Designing a nanobody against Csx16

The surface in question lies on Csx16, a CRISPR-associated protein from Betaproteobacteria. It spans several strands, part of a helix and nearby loops, and mixes aromatic and aliphatic side chains with polar and charged ones.

The target sequence is: MKTYLITRHPGAVAWFQQQGIQIDQHLPHLNAAQIAPQDKVYGSLPIHLAAQICAIGAEYWHLSLDMPPQLRGQELSATQLNTINARLERFVVTSP

The starting nanobody (VHH) is: QVQLVETGGGLVQAGGSLRLSCAASGRTSRIKQMAWFRQAPGTEREFVALIRRGGSTEYADSVKGRFVISRDNDKNMAYLQMNSLKSEDTAIYYCGAGNFNVYNGYEDEHLFAYWGQGTQVTVSS

Predicted structure:
Amino acid sequence: MKTYLITRHPGAVAWFQQQGIQIDQHLPHLNAAQIAPQDKVYGSLPIHLAAQICAIGAEYWHLSLDMPPQLRGQELSATQLNTINARLERFVVTSP
Amino acid sequence: QVQLVETGGGLVQAGGSLRLSCAASGRTSRIKQMAWFRQAPGTEREFVALIRRGGSTEYADSVKGRFVISRDNDKNMAYLQMNSLKSEDTAIYYCGAGNFNVYNGYEDEHLFAYWGQGTQVTVSS
Repeated sequence: MKTYLITRHPGAVAWFQQQGIQIDQHLPHLNAAQIAPQDKVYGSLPIHLAAQICAIGAEYWHLSLDMPPQLRGQELSATQLNTINARLERFVVTSP
Repeated sequence: QVQLVETGGGLVQAGGSLRLSCAASGRTSRIKQMAWFRQAPGTEREFVALIRRGGSTEYADSVKGRFVISRDNDKNMAYLQMNSLKSEDTAIYYCGAGNFNVYNGYEDEHLFAYWGQGTQVTVSS
């Protein structure tokens, strides 16, 4: 079982480091071929990639934010992420 | 950076009550949720209850309606009021604390960065 963080955002990387969550590998993009059953994947992935992770038998953990519209598209620090309610939510996503 | 100390464990007869306390010290301003887990001999540590800084709570089904978690943010304390105790509640109870909120999957113990040493609860018939 390995843990992956999939993100291009330095503030999200810093946020995870500040929480003390074990991350075995950080990648800027998902490589589904690397993901094995019972692995854990953290990120803010598009729904179809989350579904792909779940179909492999891995856990998808979403970094959820209460993003105000005026902050969309901006690079946020780990401290700023905490001010917009950065939190983890596990999702099971399936395709019909 | 955060220390947790549990108190209030002991021996109690079935049907009785106990109140556990967890005192947090150190860099407590970052704590977003506090939780109780328990472990009986030969089992894995299992989720009991959690409370978030904002007051929302979650409970394991096995304790819902019998246990009540509360917190005092100013004193950095969490409490577990345990009522209608059963022999299957016998376990070491651990206090855990995390620096972020979890809404789905909060039963996963590895999401909590800080742990106490545990306090024994024994329920006799």

Every structure and binding outcome here comes from computation, not experiment. Residues are numbered sequentially along each chain, not by an antibody scheme. Each trial edits the best design so far, called the parent, and edits lie in the binder's CDR3 loop unless noted.

1. Is the G98R and N101E variant predicted to be the better binder? Yes, by far, and it becomes the parent. The starting design cannot be placed reliably on the target, whereas binder Glu101 now forms a backbone hydrogen bond with target Leu88. That bond needs no particular side chain, and binder Arg98 makes no lasting contact, so the contacts do not reveal which edit helps.

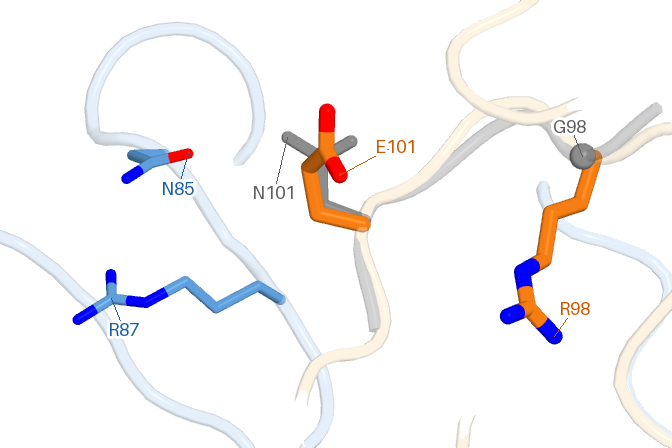
N101E and G98R near target Asn85 and Arg87, with old side chains gray, new ones orange and target residues blue. These views use one predicted model apiece and draw its polar contacts as dashes; the text follows the consensus of the predictions, so the two can differ.

2. If Y103W and G105K were made, would predicted binding suffer? Yes, and the parent stays. Binder Trp103 keeps the tyrosine's contacts with target Arg87, Leu88 and Glu89. Binder Lys105 reaches target Trp61 and Arg90, bringing positive charges together, and binder Asn104 loses its backbone bond to that arginine. Replacing the flexible glycine may strain the loop.

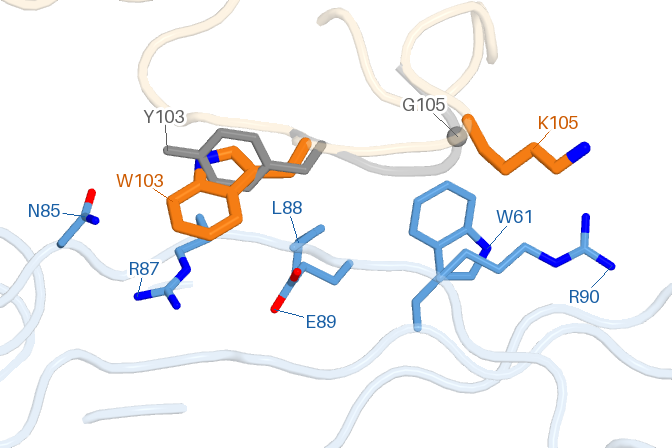
Y103W and G105K with target Trp61, Arg87, Leu88, Glu89 and Arg90.

3. What do F100Y and V102L do to predicted affinity? They reduce it sharply, leaving no dependable pose, and are dropped. In the parent, Phe100 nestles among target Trp15, Gln19, Ile21 and Leu88, and binder Val102 also touches that leucine. This largely nonpolar patch may have little room for an added hydroxyl or a longer branch.

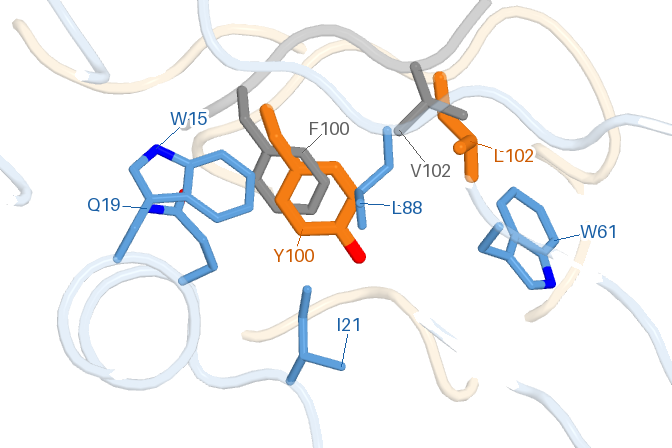
F100Y and V102L with target Trp15, Gln19, Ile21, Trp61 and Leu88.

4. Is Y103G predicted to give a better binder? Yes, a far better one, which becomes the parent. Binder Gly103 gives up the ring's packing against target Arg87 and Glu89 but keeps the backbone bond to Leu88, while binder His110 gains contact with target Met1 and Lys40. Removing bulk may let the loop settle more comfortably along the strand.

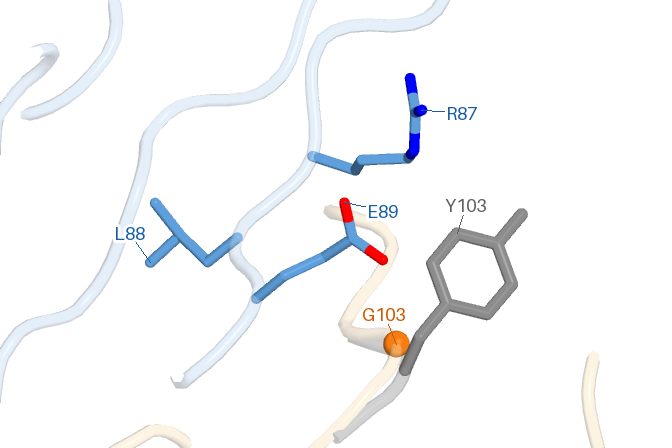
Y103G beside target Arg87, Leu88 and Glu89.

5. Would F100L and D108T hurt modelled binding? Yes, badly, so neither is kept. Binder Leu100 touches the same residues as the phenylalanine, though a smaller side chain may fill the space less well. Binder Thr108 still meets target Trp61 but loses the aspartate's salt bridge to target Lys40. Either edit could be responsible.

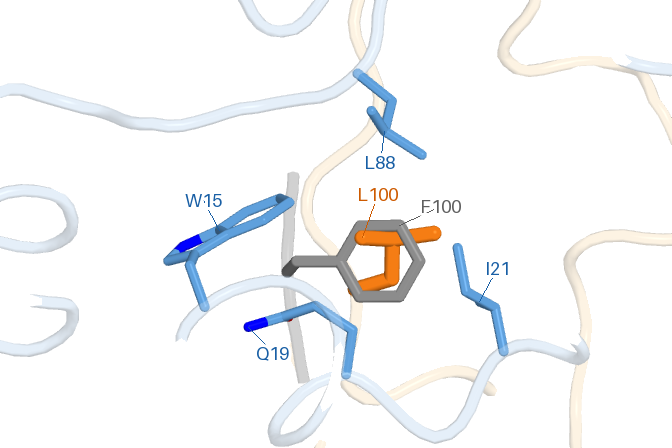
F100L among target Trp15, Gln19, Ile21 and Leu88.

6. What happens to expected affinity with G105R and L111E? It falls steeply, and the parent stands. Binder Leu111 lies against target Tyr42 and Trp61. Glutamate there bonds with target Tyr42 and Lys40 but approaches the like-charged Glu59, and binder Asp108 loses its salt bridge. Binder Arg105 crowds target Arg90, whose backbone bond to the loop disappears. New polar bonds apparently cannot offset these costs.

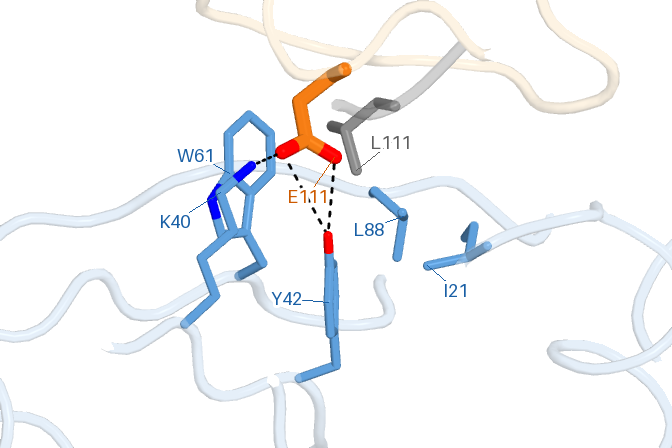
L111E with target Lys40, Tyr42 and Trp61.

7. Is the N104W and L111I variant predicted to bind better? No, far worse, and it is set aside. Binder Trp104 keeps the backbone bond to target Arg90 and adds packing against Glu89 and Phe91. Binder Ile111 retains its aromatic neighbours and reaches target Lys40, while binder His110 loses that lysine and target Met1. Displacing the histidine may outweigh the added packing.

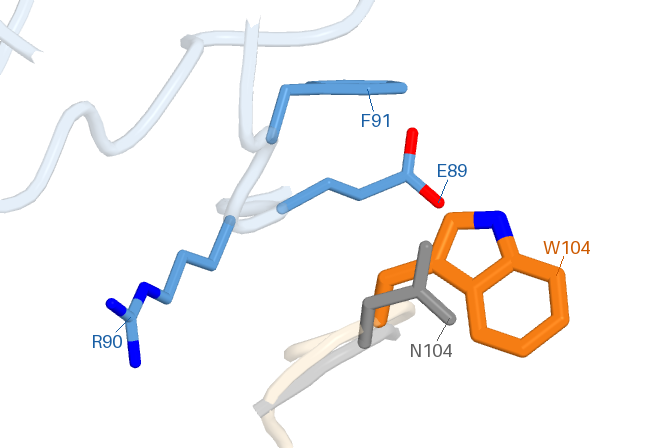
N104W beside target Glu89, Arg90 and Phe91.

8. If V102Q and G105E were made, would computed binding suffer? Yes, severely: no reliable pose remains, and the parent stays. Glutamine puts a polar group where binder Val102 meets target Leu88, and glutamate adds bulk and charge where binder Gly105 only grazes target Trp61. Both plausibly suit these nonpolar neighbours poorly.

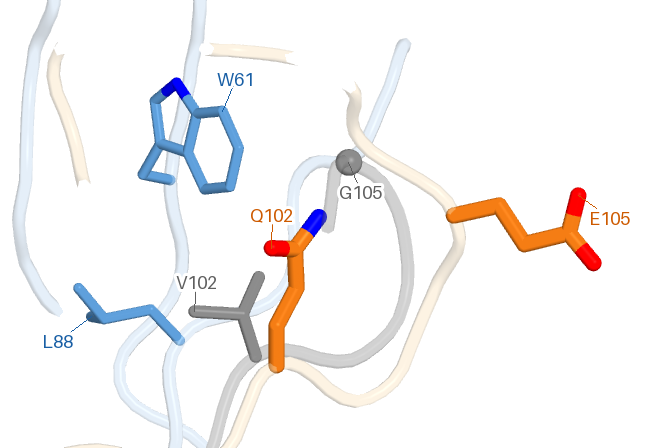
V102Q and G105E with target Trp61 and Leu88.

9. What do R30M, in CDR1, and G105R do to predicted affinity? They lower it greatly and are discarded. Binder residue 30 loses only a glancing contact with target Gln18. Binder Arg105 presses against target Trp61 and the like-charged Arg90, while binder Asn104 bonds differently to that arginine and binder Val102 leaves target Leu88. This rearrangement makes G105R the likelier cause, though it is not isolated.

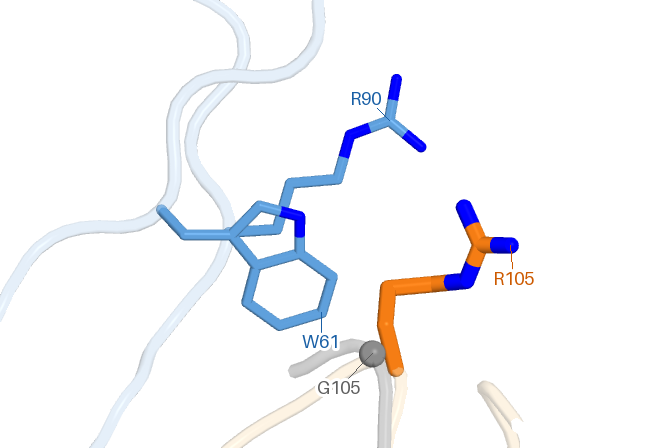
G105R beside target Trp61 and Arg90.

10. Are G103Y and H110R predicted to improve on the parent? No, they do far worse and are not kept. The restored binder tyrosine again covers target Arg87 and Glu89, undoing the favorable edit of trial 4. Binder Arg110 trades the histidine's packing against target Met1 and Lys40 for a positive charge near that lysine, probably a further cost.

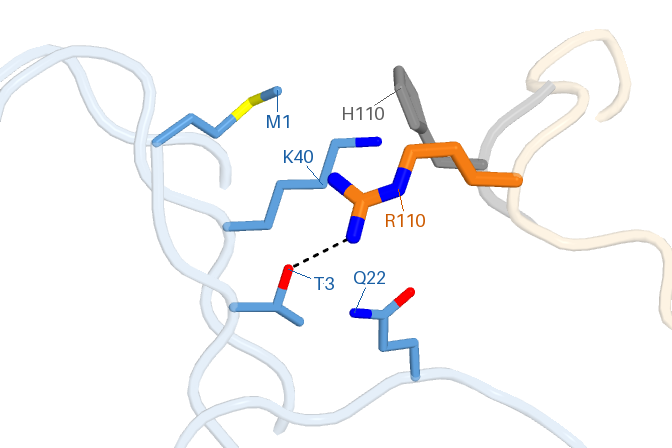
H110R with target Met1, Thr3, Gln22 and Lys40.

11. Would G54D, in CDR2, and E101N weaken predicted binding? No, it improves, and this variant becomes the parent. Binder residue 54 has no persistent target contact before or after, and the restored Asn101 keeps the backbone bond to target Leu88. The contacts do not explain the gain, but they show that this bond does not require glutamate.

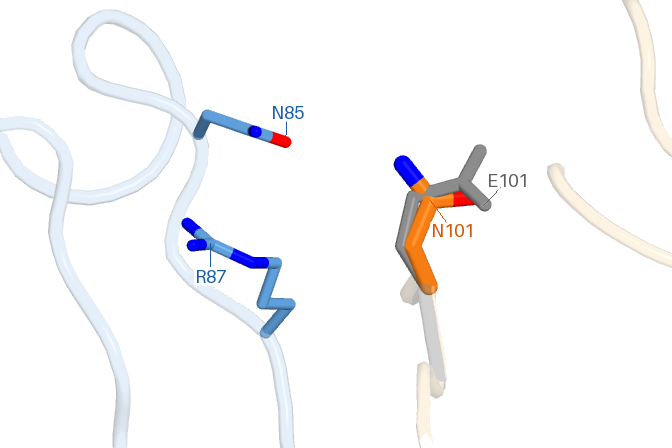
E101N near target Asn85 and Arg87.

12. How do V102I and Y106G affect modelled affinity? They cut it drastically, with no trustworthy pose, so the parent remains. Isoleucine enlarges the binder side chain resting on target Leu88. Binder Tyr106 has no stable target contact, but it might support the loop's shape, which glycine could loosen.

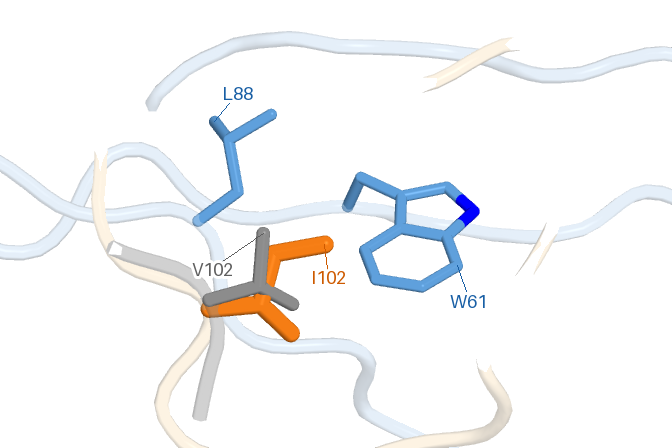
V102I with target Trp61 and Leu88.

13. Is V102I with G103R predicted to be the better binder? No, it is far worse and is dropped. Binder residue 102 shifts from target Leu88 to Trp61, and binder Arg103 touches target Glu89 but lacks the glycine's backbone bond to Leu88. The larger side chains seem to push this segment out of line with the strand.

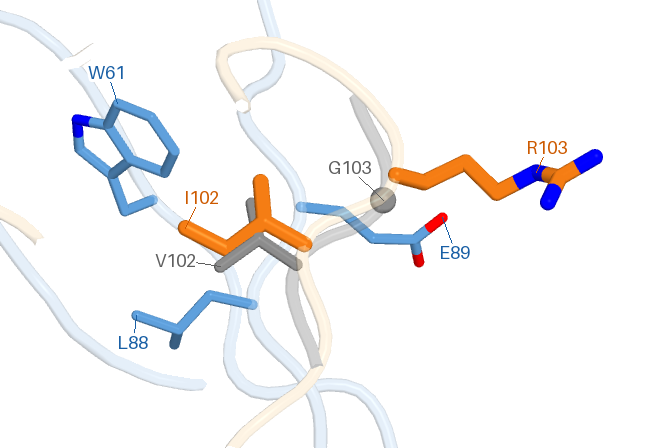
G103R and V102I with target Trp61, Leu88 and Glu89.

14. If N101T and D108Y were made, would expected binding suffer? Yes, greatly, and the parent stays. Binder Thr101 keeps its backbone bond and adds contact with target Arg87. Binder Tyr108 remains against target Trp61 but exchanges the Lys40 salt bridge for a hydrogen bond to Arg90. The threonine's branching or the tyrosine's bulk may fit poorly despite the new contacts.

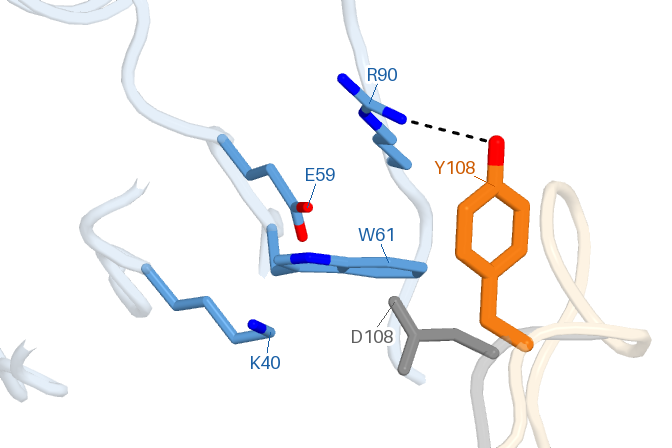
D108Y with target Lys40, Glu59, Trp61 and Arg90.

15. What does N99T do to predicted affinity? It leaves it about the same and is not adopted. Binder Asn99 only brushes target Gln18 and Gln19. Threonine hydrogen-bonds to the latter, and binder Arg30 gains a bond to the former's backbone. Such bonds may do little more than replace those made with water.

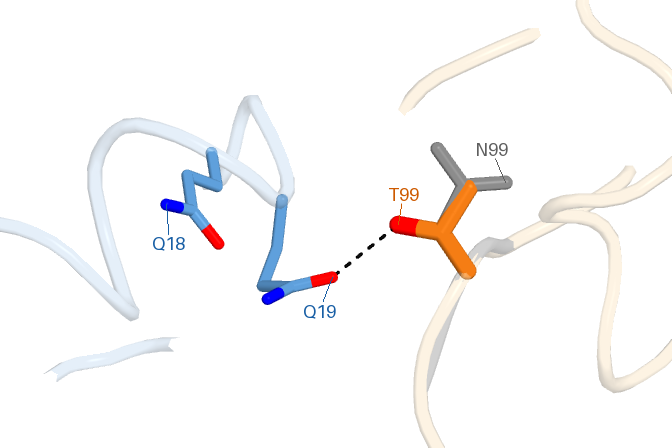
N99T beside target Gln18 and Gln19.

16. Is the N104E and D108A variant predicted to bind better? No, comparably, so the parent is retained. Binder Glu104 preserves the backbone bond to target Arg90. Binder Ala108 still touches target Trp61, shedding both the Lys40 salt bridge and the like-charge approach to Glu59, and binder His110 gains contacts with target Tyr42 and Trp61 while leaving Met1. These changes may cancel, suggesting that the bridge is replaceable.

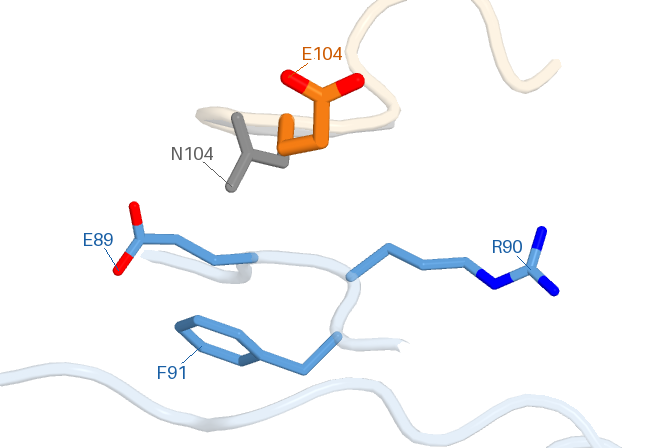
N104E beside target Glu89, Arg90 and Phe91.

17. Would F100L and L111I harm computed binding? Yes, heavily, and neither is carried forward. Binder Leu100 loses the phenylalanine's contact with target Ile21, and binder Ile111 loses the leucine's contact with target Tyr42. Both edits stay hydrophobic, so shape appears to matter at one or both sites.

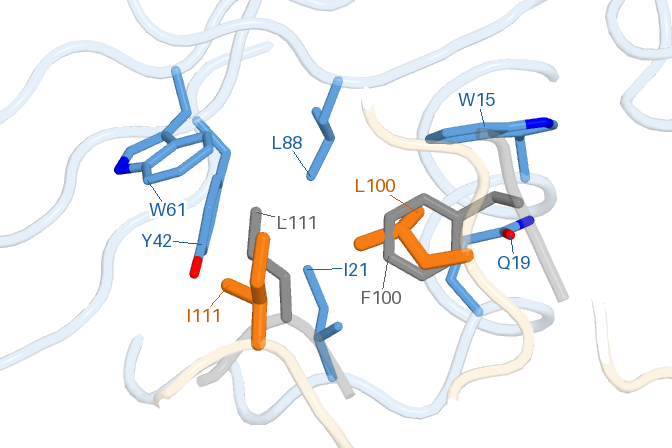
F100L and L111I with target Trp15, Gln19, Ile21, Tyr42, Trp61 and Leu88.

The best design overall comes from trial 11 and differs from the start by G54D, G98R and Y103G. It is predicted to bind far better than the start, with a confidently modelled interface.

Its sequence is: QVQLVETGGGLVQAGGSLRLSCAASGRTSRIKQMAWFRQAPGTEREFVALIRRDGSTEYADSVKGRFVISRDNDKNMAYLQMNSLKSEDTAIYYCGARNFNVGNGYEDEHLFAYWGQGTQVTVSS

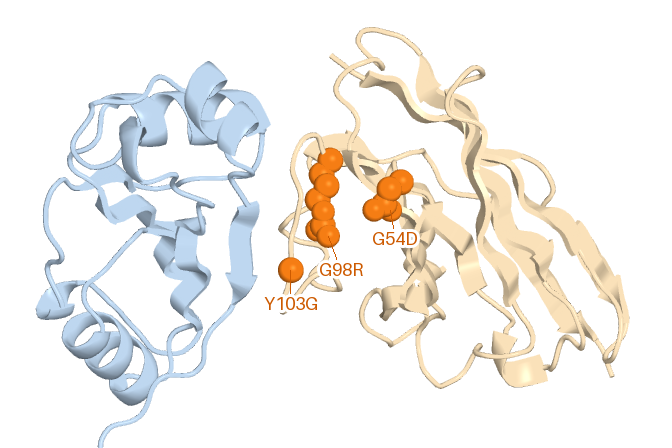
The final complex, with the target pale blue, the binder pale orange and side chains that differ from the start as orange spheres.

The predictions favor a CDR3 that runs along a target strand, with binder residues 101 and 103 bonding backbone to backbone with target Leu88, and binder residue 104 with target Arg90. The clearest preference, shown by a lone edit, is glycine over tyrosine at binder position 103. Binder Arg98 and Asp54 accompany gains, but their own contributions are unresolved.

Around that backbone pairing, the favored designs keep closely fitted nonpolar side chains: binder Phe100 among target Trp15, Gln19, Ile21 and Leu88, binder Val102 against target Leu88, and binder Leu111 against target Tyr42 and Trp61. They also keep binder Gly105, and place binder His110 and Asp108 by target Lys40, although Ala108 is tolerated alongside Glu104.

The predictions discourage enlarging binder residues 102, 103 or 105, reshaping 100 or 111, and placing positive charge beside target Lys40 or Arg90, though most of this evidence comes from paired edits. Preserving the loop's fit appears to matter more than adding contacts.